Scientist: The target is a STAS domain-containing protein from Shewanella, possibly just one domain of it, with this sequence: MAQFRNDDGYCYLTGRLAHSDVITLWPSREQLISADTQCIDCSGLDYIDSAGVAMLAQLVVKHQCAQLTFKMLPLQTQKLIDLYDLQAFFPEEAQ

The starting design is a 63-residue minibinder: MRRLSEERRRRRERAIRRMEEDFERRMRALERSSGSLSSEEVELYARSMEEELSLMRKFIAAL

Predicted starting complex, target first:
């Protein structure tokens, strides 16, 4: 099951975020990403499905700060985002 | 950030349509490859895909 670890403006997303994990995590959704987070680092994300991608889009929309950015989106994740035309919810971190 | 209601609606509808098309393709692929799977395995994969679709529809509708 995926872990959301918040540290100094980053949230490190690791592990697996499939539909079964989404069911388990959704009740605690307001506690997953700290309010000061500006970027979700996906370098440790091992697996995600379309429910996981949709959950992340929801977390982005609900985040009270300015738009969350993403770093190190895995190729599988990028393909799902492109397939469903959801790119507006997943801006990459600016350099 | 300002978000237009009509733009949001069109984005949601587009995402749902693409997802449904993708799941139809995945179901057809499962049927074509089912010769090497038991009926229990086919049912498990189909149910898993239905659960995934149900959650995605719920989340996308609320965007």
């Amino acid at each position: 099951m995926a872990q959301f670890r918040n540290d100094d403006g980053y949230c490190y997303l690791t592990g697996r975020l499939a539909h079964s994990d989404v069911i388990t995590l959704w009740p605690s959704r307001e506690q997953l990403i700290s309010a000061d987070t500006q970027c979700i680092d996906c370098s440790g994300l091992d697996y995600i499905d379309s429910a996981g991608v949709a959950m992340l889009a929801q977390l982005v929309v609900k985040h009270q700060c300015a738009q969350l950015t993403f770093k190190m989106l895995p190729l599988q994740t990028q393909k799902l985002i492109d397939l469903y035309d959801l790119q507006a919810f997943f801006p990459e971190e600016a350099q | 950030m300002r978000r237009l209601s009509e733009e949001r609606r069109r984005r949601r509808e587009r995402a749902i349509r693409r997802m449904e098309e993708d799941f139809e393709r995945r179901m057809r692929a499962l049927e074509r490859s089912s010769g090497s799977l038991s009926s229990e395995e086919v049912e498990l994969y189909a149910r898993s895909m239905e659960e995934e679709l149900s959650l995605m529809r719920k989340f996308i509708a609320a965007l």

Where does it sit?

Colleague: On a mostly helical face of the target. A largely hydrophobic patch includes V22, I23, W26, A51, A54, M55, V61, L86 and F89, with H19, D49, S50, Q58, Y84 and D85 adding polar groups. The binder's first helix lies by target Y84 and D85, while its second crosses the patch. Every structure and every effect on binding here is a computed prediction, not a measurement.

Scientist: Each round alters the incumbent, the best design so far. Would you keep E51W or drop it?

Colleague: Drop it; predicted binding suffers. Binder E51, in the second helix, only grazes target H19, and with tryptophan the complex cannot be placed reliably. So slight a contact doesn't explain the loss.

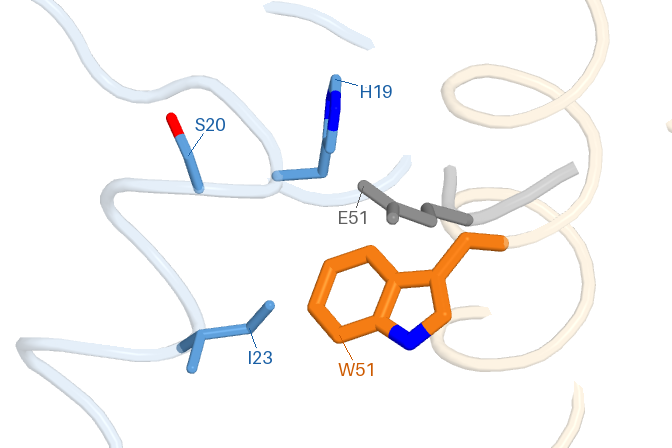
E51W overlaid on the incumbent's pose near target H19, S20 and I23, with the old side chain gray, the new one orange and target residues blue. Throughout, dashed lines are the polar contacts of just the one model drawn; the description keeps to bonds found in a majority of the models.

Scientist: How does F59Y compare with the incumbent?

Colleague: Its predicted affinity falls short. Binder F59, in the second helix, nestles against target V22, W26, A54, M55 and Q58. Tyrosine leaves the binding mode uncertain, perhaps because its hydroxyl is costly to bury in greasy surroundings.

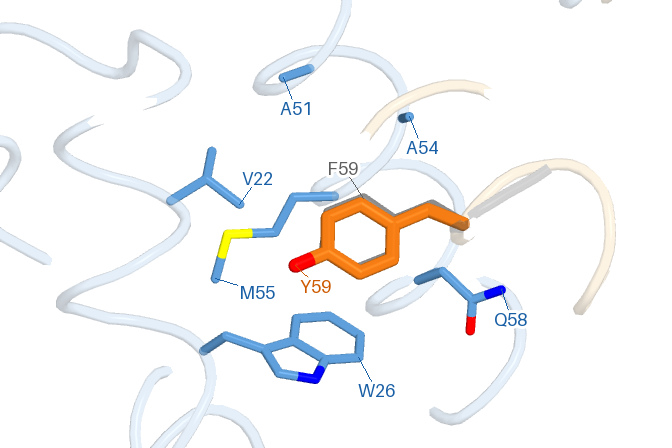
F59Y beside target V22, W26, A54, M55 and Q58.

Scientist: Is R11K/E51K/E52D/L63V likely to make the binder stickier?

Colleague: No, likely less sticky, with no dependable model of the complex. Binder R11, in the first helix, and E51 are peripheral. But E52, in the second, hydrogen-bonds to the side chain and backbone of target S50, and the terminal L63 rests on target A57, Q58, V61 and F89. Shortening either could hurt, though no substitution is isolated.

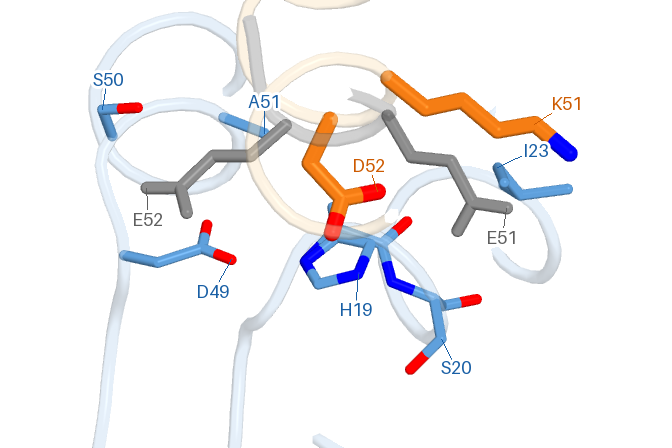
E52D and E51K overlaid on the incumbent's pose near target H19, D49 and S50.

Scientist: Does binding survive S48A intact?

Colleague: No, it is predicted to weaken. Binder S48, in the second helix, hydrogen-bonds to target H19. Alanine lacks the hydroxyl, which may be why this variant finds no convincing placement.

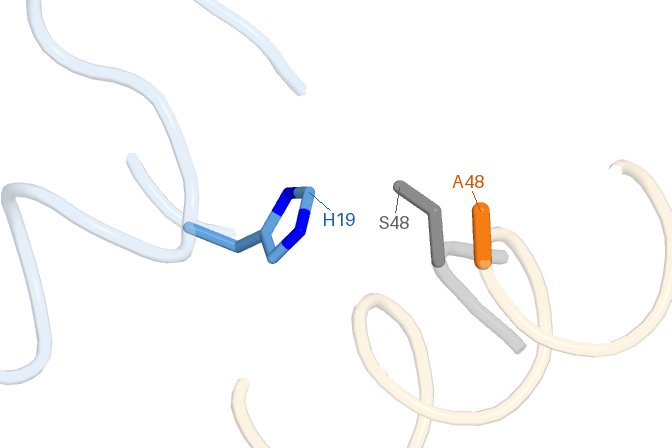
S48A beside target H19.

Scientist: Is binding lower or higher after L63Y?

Colleague: Lower, by prediction, and the pose becomes doubtful. The binder's leucine suits the nonpolar surface of target A57, V61 and F89, where a rigid ring tipped with a hydroxyl may fit poorly.

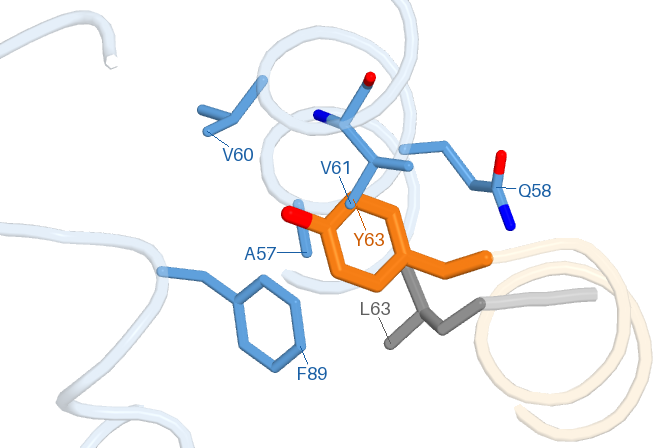
L63Y overlaid on the incumbent's pose near target A57, Q58, V61 and F89.

Scientist: Is L63W deleterious?

Colleague: Yes, it is predicted to be, again without a trustworthy complex. Tryptophan offers the same patch plenty of hydrophobic surface, so I infer that size and shape matter too.

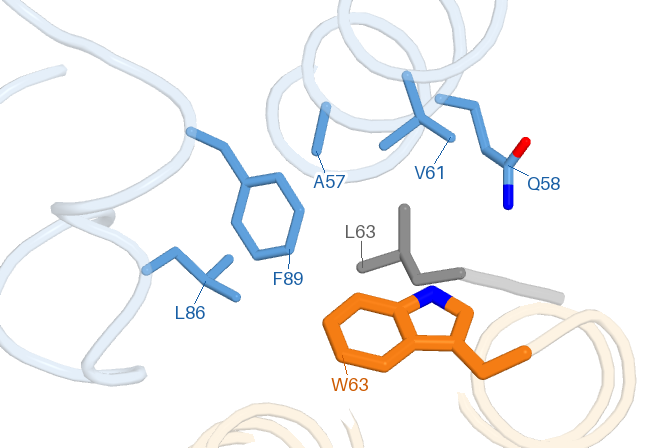
L63W overlaid on the incumbent's pose near target A57, V61, L86 and F89.

Scientist: Would you keep R11H or drop it?

Colleague: Either way; predicted binding hardly shifts. Binder R11 just brushes target A88 and F89. Histidine leans on F89 and hydrogen-bonds to the backbone of target D85, but these contacts bring no clear gain, so the incumbent stays.

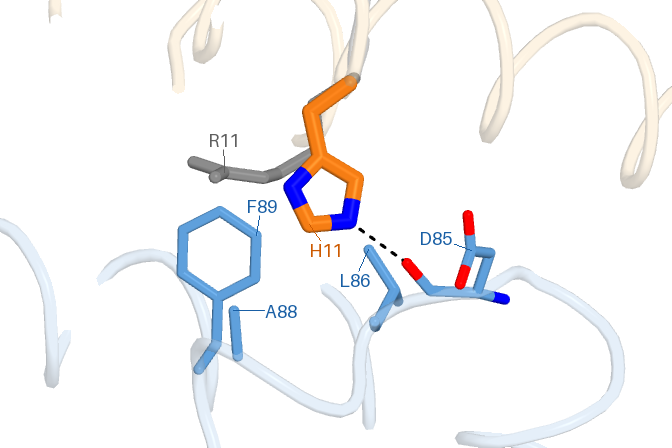
R11H beside target D85, A88 and F89.

Scientist: How does L63D compare with the incumbent?

Colleague: It falls short in predicted affinity, with no settled pose. Aspartate replaces leucine's packing surface with a charge that target V61 and F89 cannot satisfy, a plausible cause.

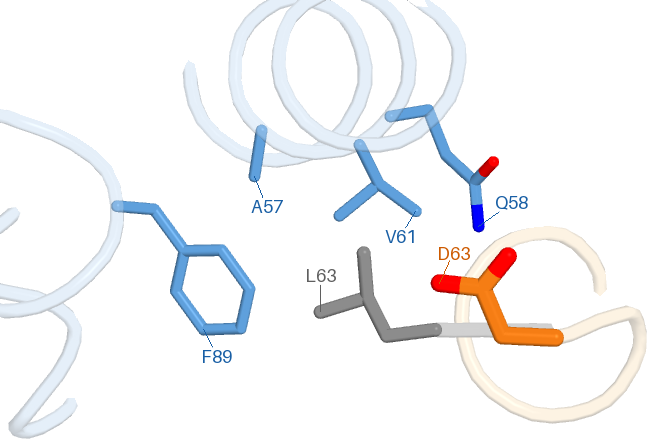
L63D overlaid on the incumbent's pose near target A57, Q58, V61 and F89.

Scientist: Is F59T likely to make it stickier?

Colleague: No, likely less sticky, and its placement is unclear. Threonine is short and polar, and probably cannot fill the space phenylalanine occupies by target W26 and M55.

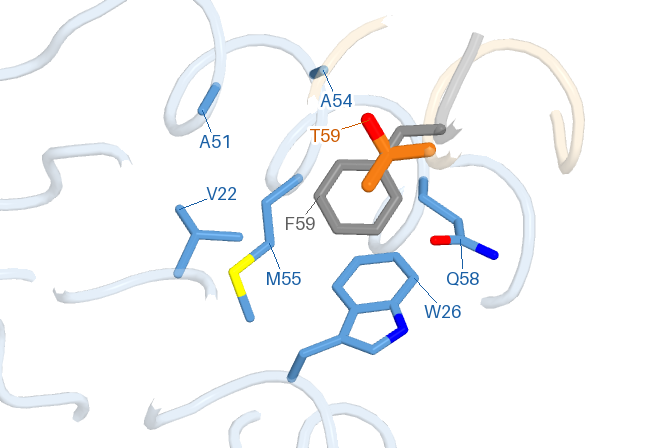
F59T beside target V22, W26, A54 and M55.

Scientist: Does binding survive R14Q/R26K/M56I/L63H intact?

Colleague: No, modelled binding weakens and no reliable pose emerges. In the binder's first helix, R14 forms a salt bridge with target D85, and R26 skims target Y84. In the second, M56 lies against target S50, A54 and Y84. Losing the charge, branching at 56 or putting polar histidine at 63 could each contribute.

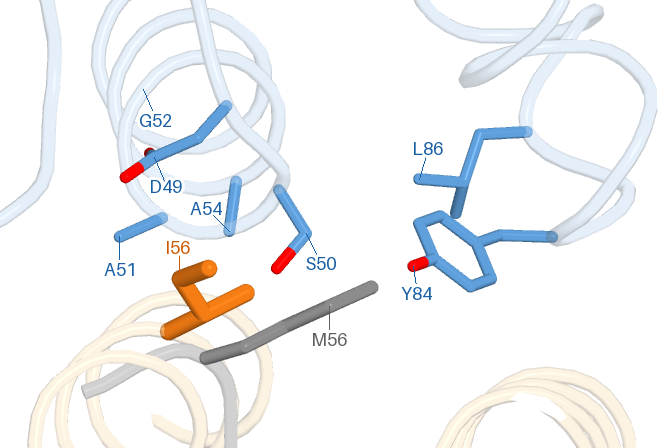
M56I overlaid on the incumbent's pose near target S50, A54 and Y84.

Scientist: Is binding lower or higher after R14K/R26K/S48K/F59M?

Colleague: Predicted to be lower, with the arrangement unresolved. The binder keeps positive charges at 14 and 26, but loses the serine that bonds to target H19 and the ring beside target W26. Their effects can't be separated.

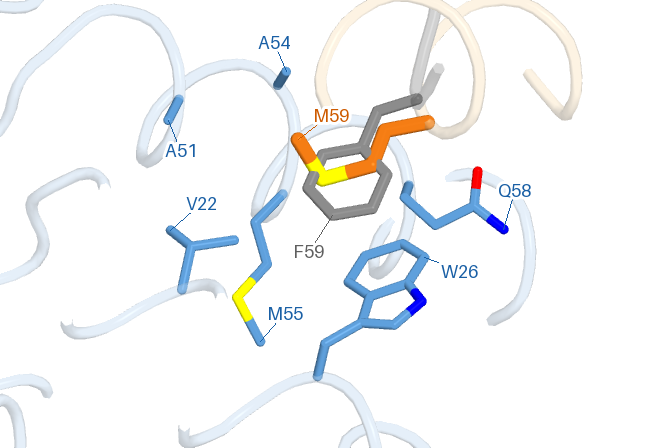
F59M beside target V22, W26, A54 and M55.

Scientist: Is A15L deleterious?

Colleague: Yes, in the prediction. Binder A15, in the first helix, lightly meets target Y84 and L86. Leucine yields no credible complex, suggesting less room there than that light contact implies.

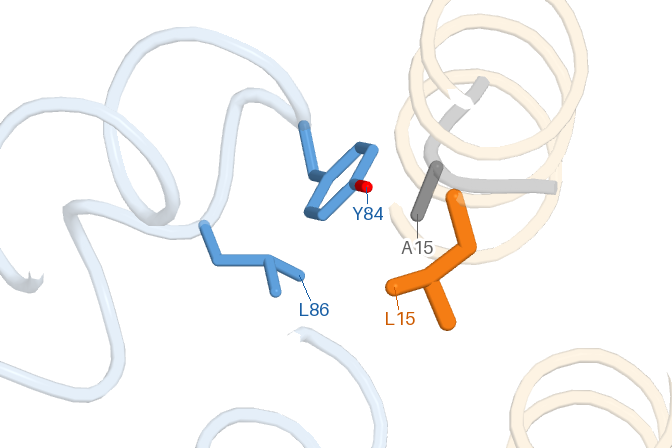
A15L overlaid on the incumbent's pose near target Y84 and L86.

Scientist: Would you keep M56A or drop it?

Colleague: Keep it; predicted binding improves greatly, and this becomes the incumbent. Methionine reaches target S50, A54 and Y84, whereas alanine sits against S50 and A51. Binder F23 now packs against S50 and binder R26 hydrogen-bonds to it, although binder R18 loses its bond to the backbone of target D82. The small side chain probably lets both helices close around S50.

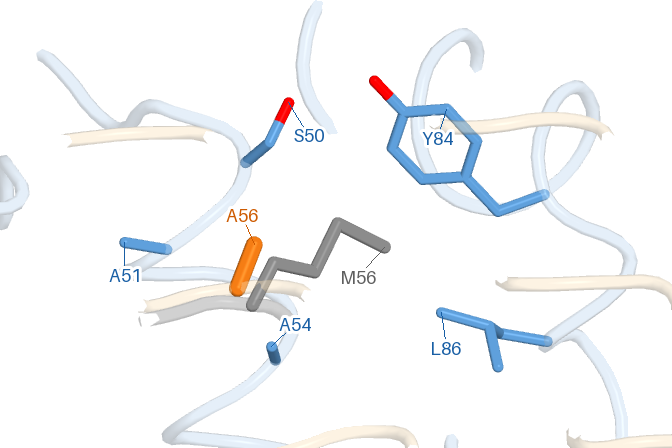
M56A beside target S50, A51, A54 and Y84.

Scientist: How does F59L compare with this incumbent?

Colleague: It matches closely in predicted affinity, so it isn't adopted. Leucine gives up packing with target V22 and Q58 but retains W26, A54, M55 and the backbone hydrogen bond to Q58. With A56 present, a sizeable nonpolar side chain seems sufficient.

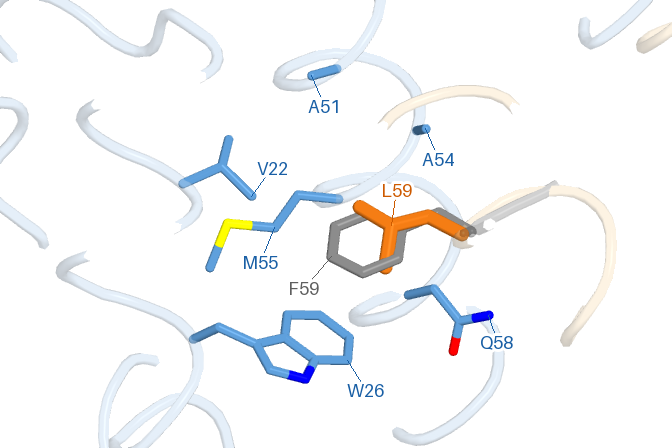
F59L beside target V22, W26, A54, M55 and Q58.

Scientist: Is R11T/R14N/E51P/E52R likely to make it stickier?

Colleague: No, likely far less sticky, with no believable pose. The binder loses the arginine now resting on target F89, the salt bridge to D85 and the glutamate bonded to S50, and proline may disrupt its second helix. Arginine at 52 might seem attractive near target D49, but this combination can't show its individual effect.

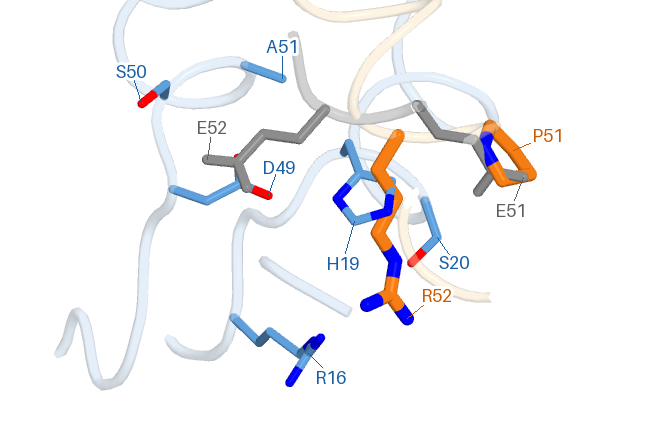
E52R and E51P overlaid on the incumbent's pose near target H19, D49 and S50.

Scientist: Does binding survive A62G intact?

Colleague: Yes, it is predicted to stay about the same, and the incumbent remains. Binder A62, ending the second helix, hydrogen-bonds to target Q58 through its backbone, and glycine does likewise.

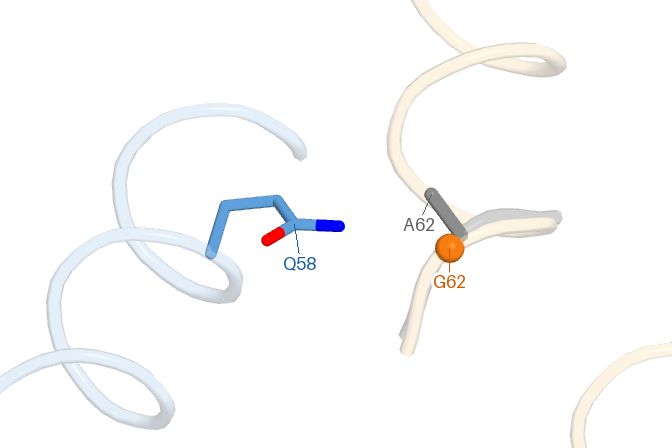
A62G beside target Q58.

Scientist: Is binding lower or higher after A56L?

Colleague: Much lower, as computed, and the pose is no longer secure. Binder A56 sits directly against target S50 and A51. Leucine probably props the surfaces apart, consistent with methionine also faring worse than alanine.

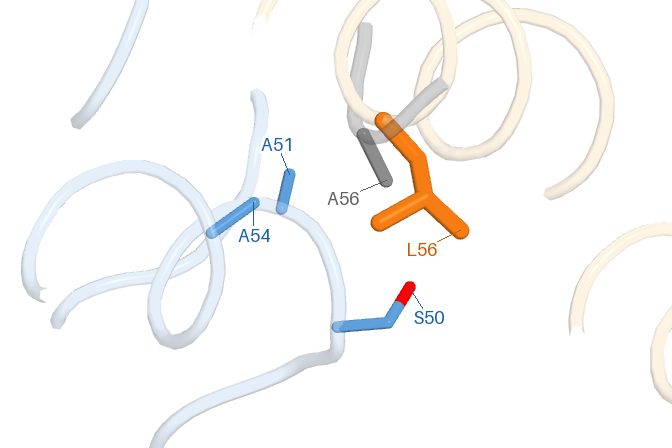
A56L overlaid on the incumbent's pose near target S50, A51 and A54.

Scientist: Is M1S/R11I/R18K/F59L deleterious?

Colleague: No; it is predicted to be advantageous and becomes the incumbent. The binder's first residue has no steady contact before or after. Isoleucine at 11 keeps the contact with target F89, a natural nonpolar partner. Lysine at 18, in the first helix, still lies on target Y84 but gives up arginine's contact with D85 and hydrogen bond to the L83 backbone. L59 packs as it does alone. Binder R14 and A15 gain packing on target D85 and L86, respectively. F59L alone is neutral, so the others probably contribute, but none can be singled out.

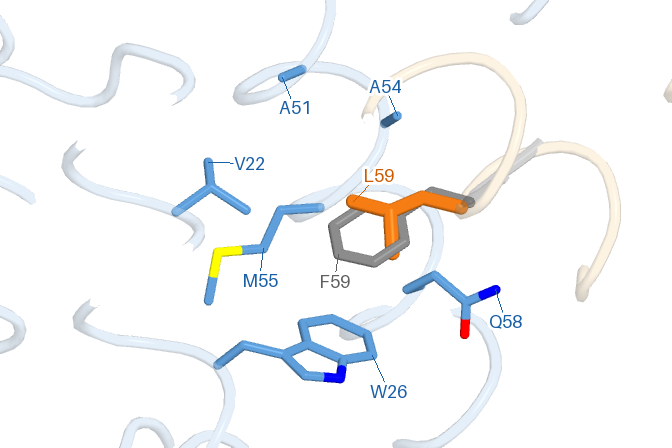
F59L beside target W26, A54, M55 and Q58.

Scientist: Which design is best overall?

Colleague: That one, carrying M1S/R11I/R18K/M56A/F59L. It is predicted to bind far better than the start, with a confidently modelled interface: SRRLSEERRRIRERAIRKMEEDFERRMRALERSSGSLSSEEVELYARSMEEELSLARKLIAAL

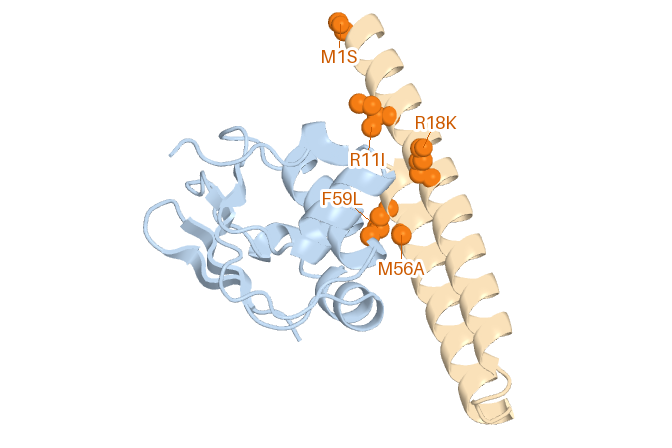
The final complex, with the target pale blue, the binder pale orange and side chains differing from the start as orange spheres.

Scientist: So what does this target want from a binder?

Colleague: Most clearly, the predictions favor a small side chain at binder position 56, against target S50 and A51. Around it, binder F23 packs on S50, while R26 and E52 hydrogen-bond to it.

They favor well-fitted hydrophobic residues along the second helix and its tail: leucine or phenylalanine at 59 against target W26, A54 and M55, and leucine at 63 against A57, V61 and F89. Binder L55 and I60 complete that stripe, though neither is varied. On the first helix, alanine is preferred to leucine at 15, and binder K18, M19 and D22 gather around target Y84, with D22 hydrogen-bonding to it. Positions 11 and 62 tolerate some change.

The predictions argue against bulk at 15 and 56, hydroxyl-bearing side chains at 59, and large rings or aspartate at 63. In the starting design they also disfavor tryptophan at 51 and alanine in place of serine at 48.